Engineer: The target is the ribonuclease P protein component from Actinomycetes.

Target sequence: MLSSPHRLRSGGDIRATTRRGRRAGSRTVLAHARLGVRGPAEPTRVAFVVGRQVGNAVTRNQVKRRLRAQMRPRLTSVPGGSDLVLRALPAAATASSPTLSSDLDRVLGRLAPAPERSGR

Starting binder: MSPDERMEEVTDTLFRAYDRGESLESIMRLHAEEAARLLAAFPDAGAWLKAIRDYIIELKEEDAQ

Predicted structure:
Amino acid sequence: MLSSPHRLRSGGDIRATTRRGRRAGSRTVLAHARLGVRGPAEPTRVAFVVGRQVGNAVTRNQVKRRLRAQMRPRLTSVPGGSDLVLRALPAAATASSPTLSSDLDRVLGRLAPAPERSGR
Amino acid sequence: MSPDERMEEVTDTLFRAYDRGESLESIMRLHAEEAARLLAAFPDAGAWLKAIRDYIIELKEEDAQ
Repeated sequence: MLSSPHRLRSGGDIRATTRRGRRAGSRTVLAHARLGVRGPAEPTRVAFVVGRQVGNAVTRNQVKRRLRAQMRPRLTSVPGGSDLVLRALPAAATASSPTLSSDLDRVLGRLAPAPERSGR
Repeated sequence: MSPDERMEEVTDTLFRAYDRGESLESIMRLHAEEAARLLAAFPDAGAWLKAIRDYIIELKEEDAQ
């Protein structure tokens, strides 16, 4: 479970992130991010969204809990002061923990700021 | 190309169109084109494609409110 400072709760901020954030998708998760929008000393905040097509309420709650657990150790891999929305896709319902972990790493890696040009 | 890399490209294509402010109709035409190509290579991608489509529809509906 994410601690309170890391929970993205404001509907306005969630909407801003899903509408204007950078996006990266995978088989099991789709992520939106506004990197560094609140300043680097601020905690990164995450909202978890599990849509109806993932499954029934029991399944959706299980998937949401698994995504929280996977994201917790990865909070430091995102620039401070970022807002993220992580959306589970249908395959998340049956994905193994290694698959969820790998997909999460892939989407977070793609959301990272563009690297500086090589050699300069 | 792996299924995961293809899905990333489809996501990028559709959401770039969304970010440019393209109409729902335009994005759904892109989705149909991407879906045809993805399903030809990975027939089990239907549920994923539907989920991405439904989400973009949700976003466009929210934009109209």

All structures here are computer models, and the effects on binding are predicted from them, not measured.

The first candidate is Y55H, in the binder's helix 3. The tyrosine lies against target L30, H32 and R87 and hydrogen-bonds to H32. What happens?

Analyst: It is predicted to bind far more tightly and becomes the parent. Histidine still touches target H32 and R87, without the hydrogen bond or the L30 contact, and binder L59 now meets target R19. A smaller ring may let the helix settle better.

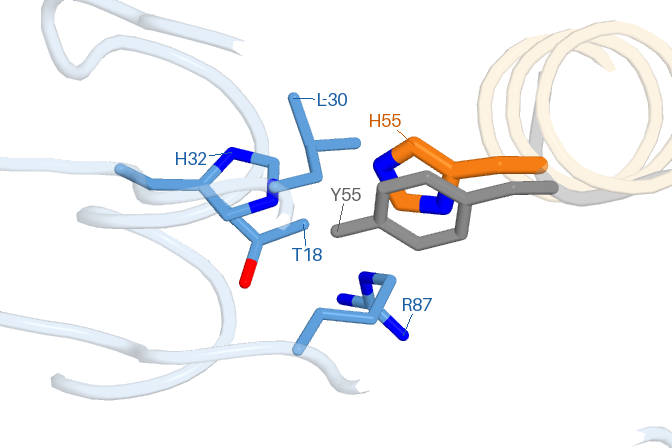
Y55H is shown with the old side chain in gray, the new one in orange, and target T18, L30, H32 and R87 in blue. Only one of the repeated predictions is pictured each time, with dashes for its possible hydrogen bonds; some don't hold up in repeat predictions, and the text doesn't count them.

Engineer: In helix 1, binder M7 rests against target R27. What does M7D do?

Analyst: Predicted affinity is much lower, so methionine stays. Aspartate forms a salt bridge with R27, but this apparently cannot replace a larger, less polar side chain lying along the arginine.

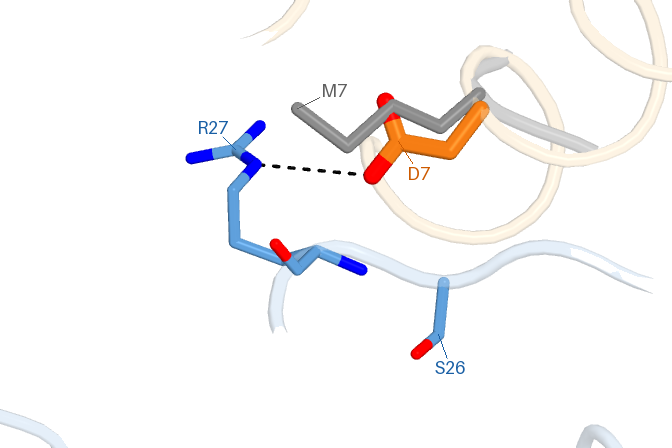
M7D is shown with target S26 and R27.

Engineer: And L59T, at the helix 3 leucine that touches target R19?

Analyst: It is far inferior by the score and is dropped. Threonine only grazes target T18 and R19, while binder H55 trades target H32 for L30. Threonine is probably too short and polar to stand in for leucine.

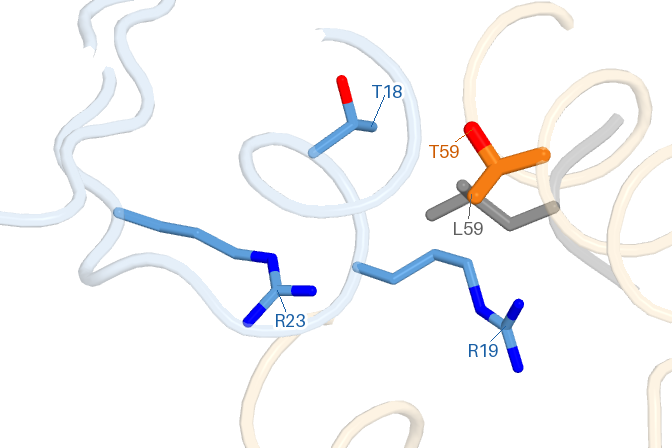
L59T appears beside target T18, R19 and R23.

Engineer: Binder D4, in helix 1, touches target R106 and sits near the like-charged D103. How does D4W fare?

Analyst: The modelled interaction gets much weaker, so D4 remains. Tryptophan leans on target R27 instead. Losing an acid near the target's arginines may cost more than relieving the repulsion gains.

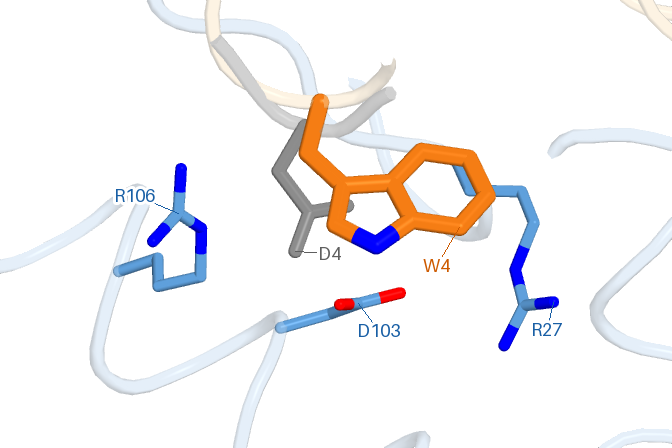
D4W is drawn with target R27, D103 and R106.

Engineer: What about H55W, replacing the histidine against target H32 and R87?

Analyst: It is predicted to be strongly deleterious, and histidine stays. The binder cannot be placed reliably, so there are no contacts to interpret. Still, both larger rings trail histidine, which suggests limited room.

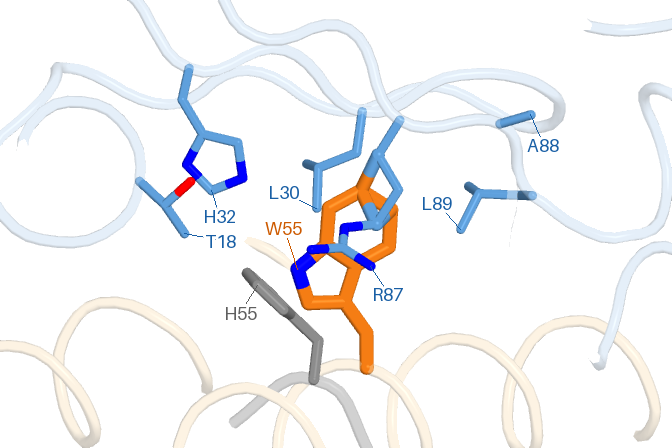
H55W is shown among target T18, L30, H32, R87, A88 and L89.

Engineer: I52F changes a helix 3 residue that contacts target L89. What is the result?

Analyst: The candidate is predicted to bind much more weakly and is set aside. Phenylalanine meets target L30 instead. Binder W48 picks up target L89, and binder H55 gains target L30 and a hydrogen bond to H32. These added contacts do not explain the loss.

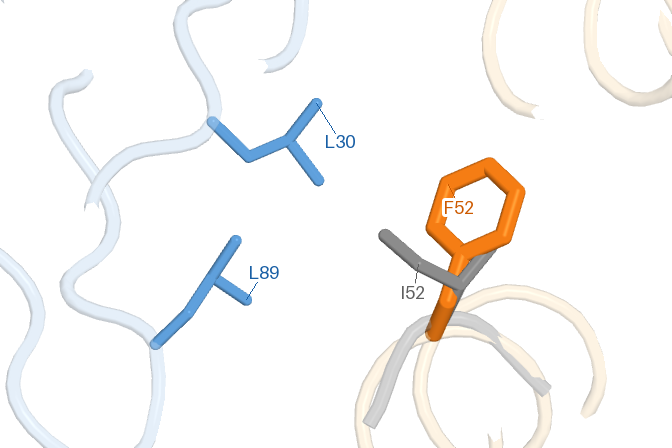
I52F appears with target L30 and L89.

Engineer: Binder F42 sits in a loop and has no consistent target contact. What comes of F42V?

Analyst: Predicted affinity is higher, and the parent becomes F42V/Y55H. Valine just brushes target R27, and binder T11 loses its contact with target G25. Neither change accounts for the gain, which may be an indirect effect of the loop.

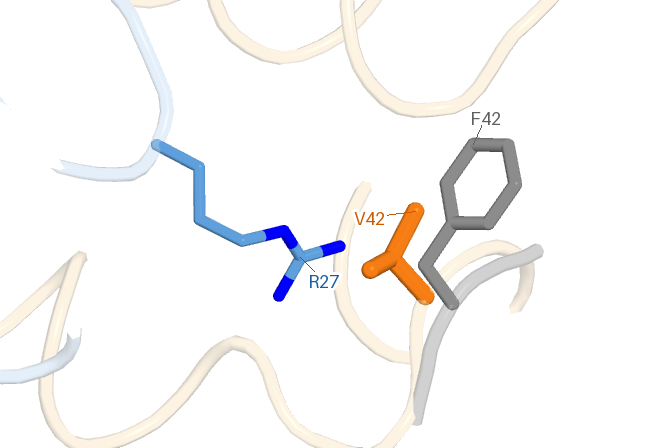
F42V is shown with target R27.

Engineer: In this parent, binder L59 lies against both T18 and R19 of the target. How about L59N?

Analyst: The modelled interaction becomes far weaker, so leucine is kept. Asparagine hardly reaches either residue. Binder D4 gains a salt bridge to target R27, while binder H55 gains target L30 and swaps packing against R87 for a hydrogen bond. These gains apparently cannot offset the loss of leucine's nonpolar surface.

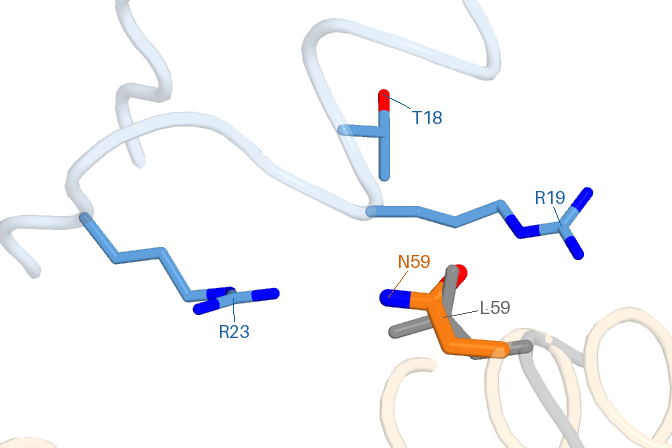
L59N is drawn beside target T18, R19 and R23.

Engineer: Back at the isoleucine touching target L89, what does I52E give?

Analyst: It is far inferior by the score and is not kept. No dependable binding arrangement emerges. A plausible reason is that a charge placed against leucine would shed water without gaining a polar partner.

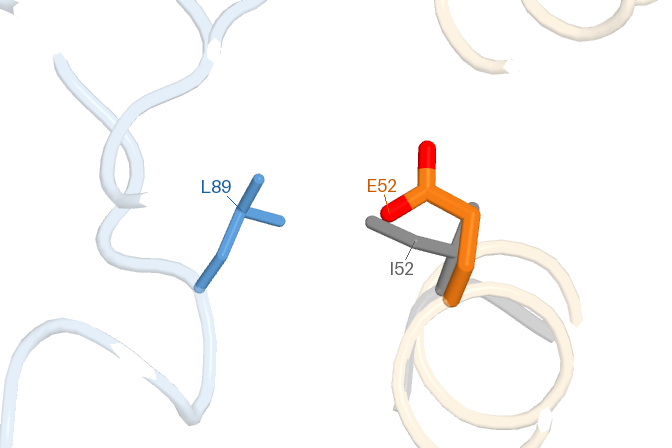
I52E is shown near target L89, with the old binder laid onto the new pose.

Engineer: R16E reverses a charge in helix 1, at a position with no lasting target contact. Does it matter?

Analyst: It is predicted to be neutral, and the parent is unchanged. Glutamate finds no steady partner either, which may be why. Elsewhere, binder T11 and Y18 gain contacts with target G25 and R23, respectively, to no evident benefit.

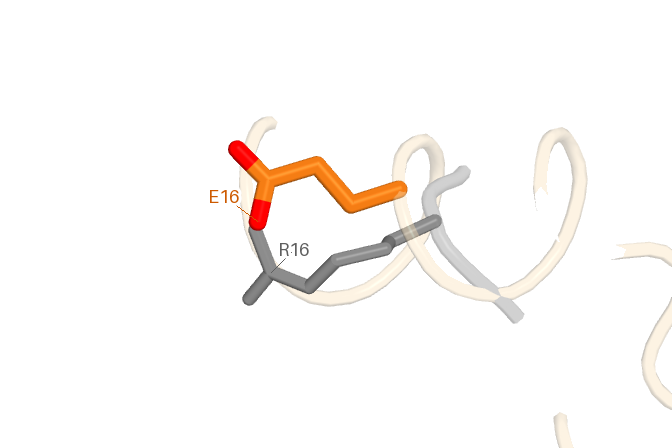
R16E is shown with no target residue close enough to draw.

Engineer: Binder K60, in helix 3, also lacks a regular partner on the target. And K60Y?

Analyst: Predicted affinity is lower, so lysine stays. Tyrosine makes no steady contact either, leaving the decline unexplained by the interface.

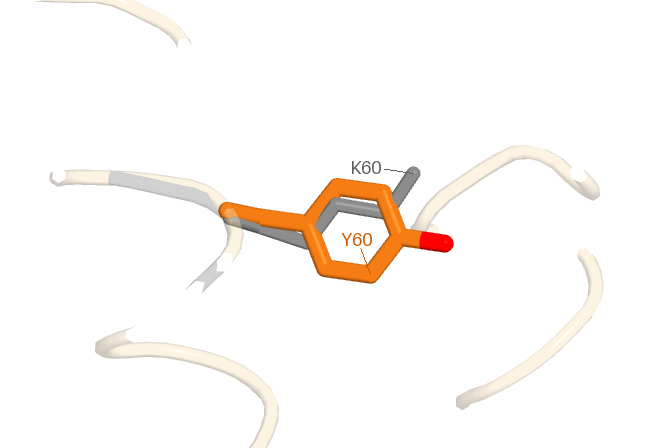
K60Y appears without target residues, as none is near enough.

Engineer: Near the end of helix 3, binder D63 forms a salt bridge with target R19. What does D63K do?

Analyst: This candidate is predicted to bind far more weakly and is discarded. Lysine scarcely touches R19, although binder T11 and H55 gain target G25 and L30, respectively. The likely cause is that attraction to the arginine has turned into repulsion.

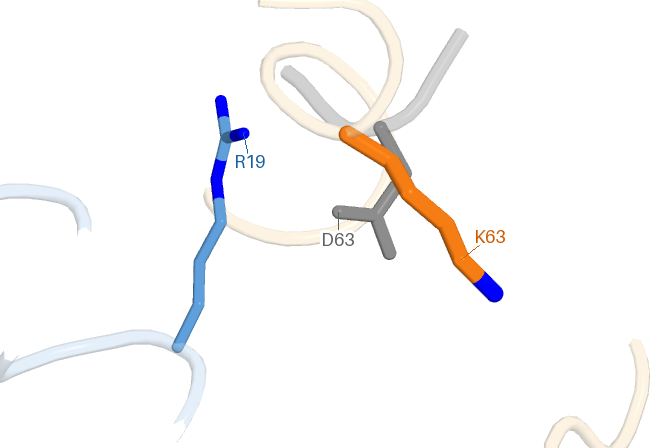
D63K is drawn with target R19.

Engineer: Binder W48, in helix 3, hydrogen-bonds to the backbone of target S26 and lies against R27 and L89. What happens with W48F?

Analyst: The mutation is predicted to be highly deleterious, and tryptophan remains. Phenylalanine holds on to L89 alone. It lacks both the ring NH that donates a hydrogen bond and tryptophan's breadth, and either loss could matter.

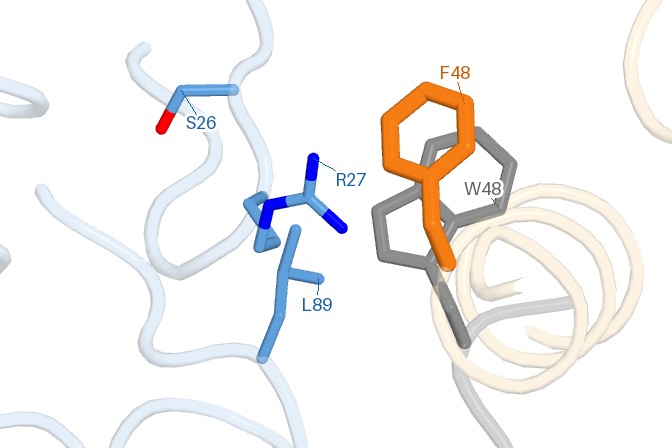
W48F is shown with target S26, R27 and L89.

Engineer: In helix 1, binder Y18 only skims target R19 and R23. How does Y18R compare?

Analyst: It is far inferior by the score, so Y18 stays. The binder's placement becomes uncertain. Repulsion from the two target arginines is a reasonable guess, since charges need not touch to interact.

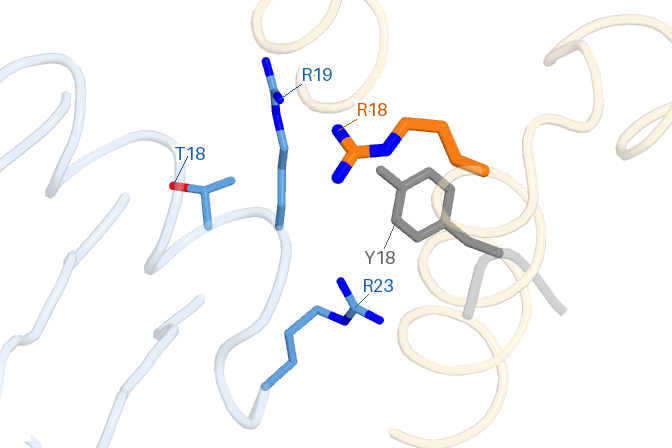
Y18R appears beside target T18, R19 and R23.

Engineer: What about W48I, at the tryptophan spanning target S26, R27 and L89?

Analyst: Predicted affinity is much lower, and the parent stands. Isoleucine touches S26 and L89 but loses R27 and the hydrogen bond. Binder A51, I52 and L59 also lose target P90, L89 and T18, respectively, suggesting that tryptophan helps seat the whole helix.

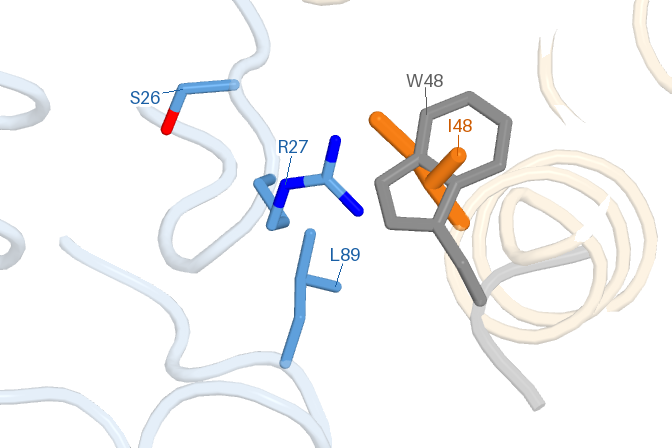
W48I is drawn with target S26, R27 and L89.

Engineer: L59E puts an acid where leucine meets target T18 and R19. What follows?

Analyst: The modelled interaction gets much weaker, and the mutation is dropped. The pose is too uncertain to show any salt bridge. Together with threonine and asparagine, this suggests that the site prefers a nonpolar side chain, even beside an arginine.

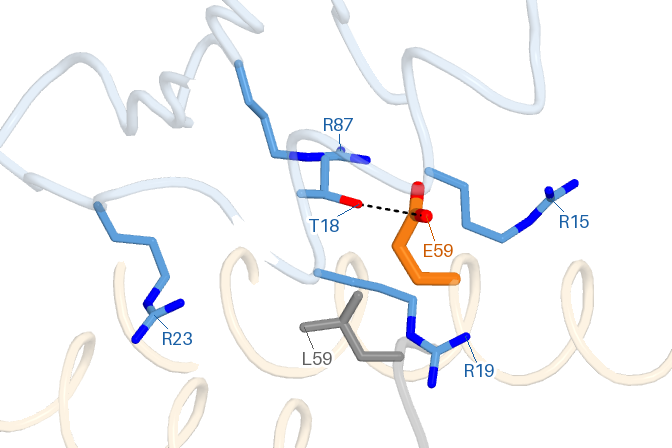
L59E is shown among target R15, T18, R19, R23 and R87.

Engineer: And M7Y, at the helix 1 methionine resting on target R27?

Analyst: It is predicted to bind more tightly, making M7Y/F42V/Y55H the parent. Tyrosine covers target S26 as well as R27. Binder T11 regains target G25, though binder D44 loses a salt bridge to target R27. Given the aspartate result, broad packing seems to count for more here than charge pairing.

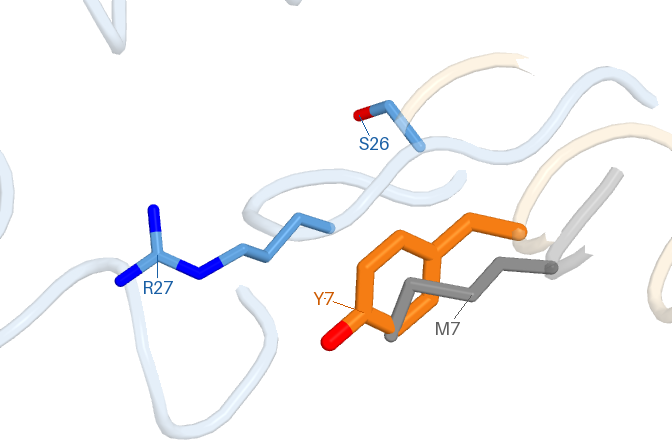
M7Y appears with target S26 and R27.

Engineer: Binder E8, in helix 1, forms salt bridges with target R106 and R110 and also lies against R110. What does E8D do?

Analyst: It is predicted to be strongly deleterious, so glutamate is retained. Aspartate keeps the same contacts, and binder D4 even adds a salt bridge to target R106. The contacts do not explain this, though a shorter side chain might strain their geometry.

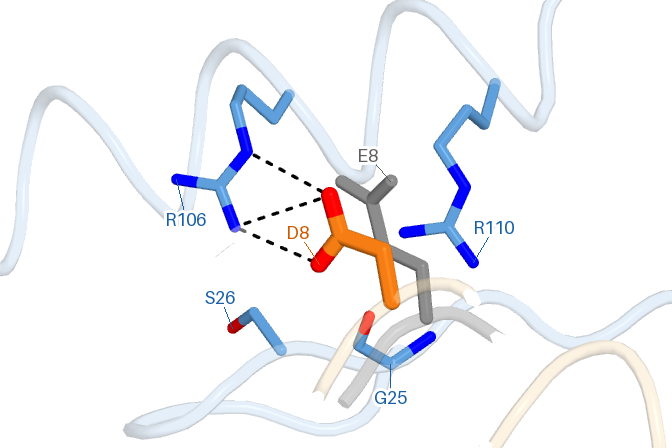
E8D is drawn with target G25, S26, R106 and R110.

Engineer: Binder E62, in helix 3, makes only glancing contact with target R19. How does E62V fare?

Analyst: Predicted affinity is about the same, and the parent keeps E62. Valine does settle against R19, but that may merely balance the loss of a loose charge attraction.

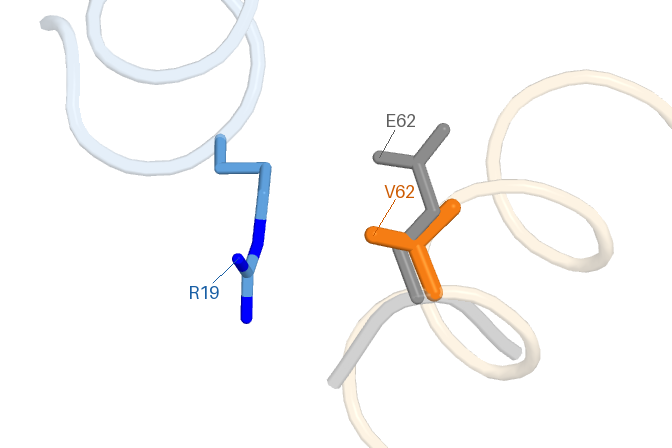
E62V is shown beside target R19.

Engineer: Which candidate is best overall?

Analyst: M7Y/F42V/Y55H, which has a confidently modelled interface and is predicted to bind far more tightly than the starting binder.

Final sequence: MSPDERYEEVTDTLFRAYDRGESLESIMRLHAEEAARLLAAVPDAGAWLKAIRDHIIELKEEDAQ

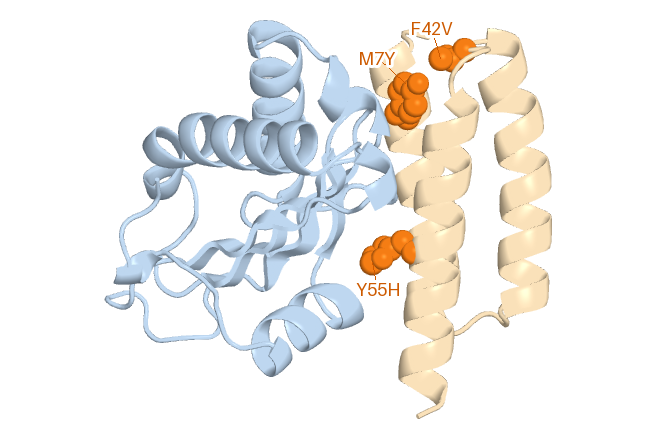
The whole final complex is shown with the target in pale blue, the binder in pale orange, and side chains that differ from the start as orange spheres.

Engineer: What does this target want from a binder?

Analyst: The predictions favor a mix of acids and packing side chains against its arginine-rich surface. On binder helix 1, that means aspartate at 4 beside target R106, tyrosine at 7 across target S26 and R27, and glutamate rather than aspartate at 8 for target R106 and R110. Binder T11 and F15 add packing and D12 and D19 add salt bridges, though no candidate varies them.

On helix 3, they favor tryptophan at 48 for the backbone of target S26, isoleucine at 52 against target L89, and a compact histidine at 55 by target H32 and R87. Target R19 takes both kinds of partner, leucine at 59 and aspartate at 63. At the binder's periphery, valine is preferred to phenylalanine at 42 and lysine to tyrosine at 60, for unclear reasons.

The predictions argue against positive charge at binder positions 18 and 63, bulky rings at 4, 52 and 55, smaller side chains at 48, polar ones at 59, and acids at 7 or 52. A nearby target arginine is not enough reason to use an acid where a side chain already packs well.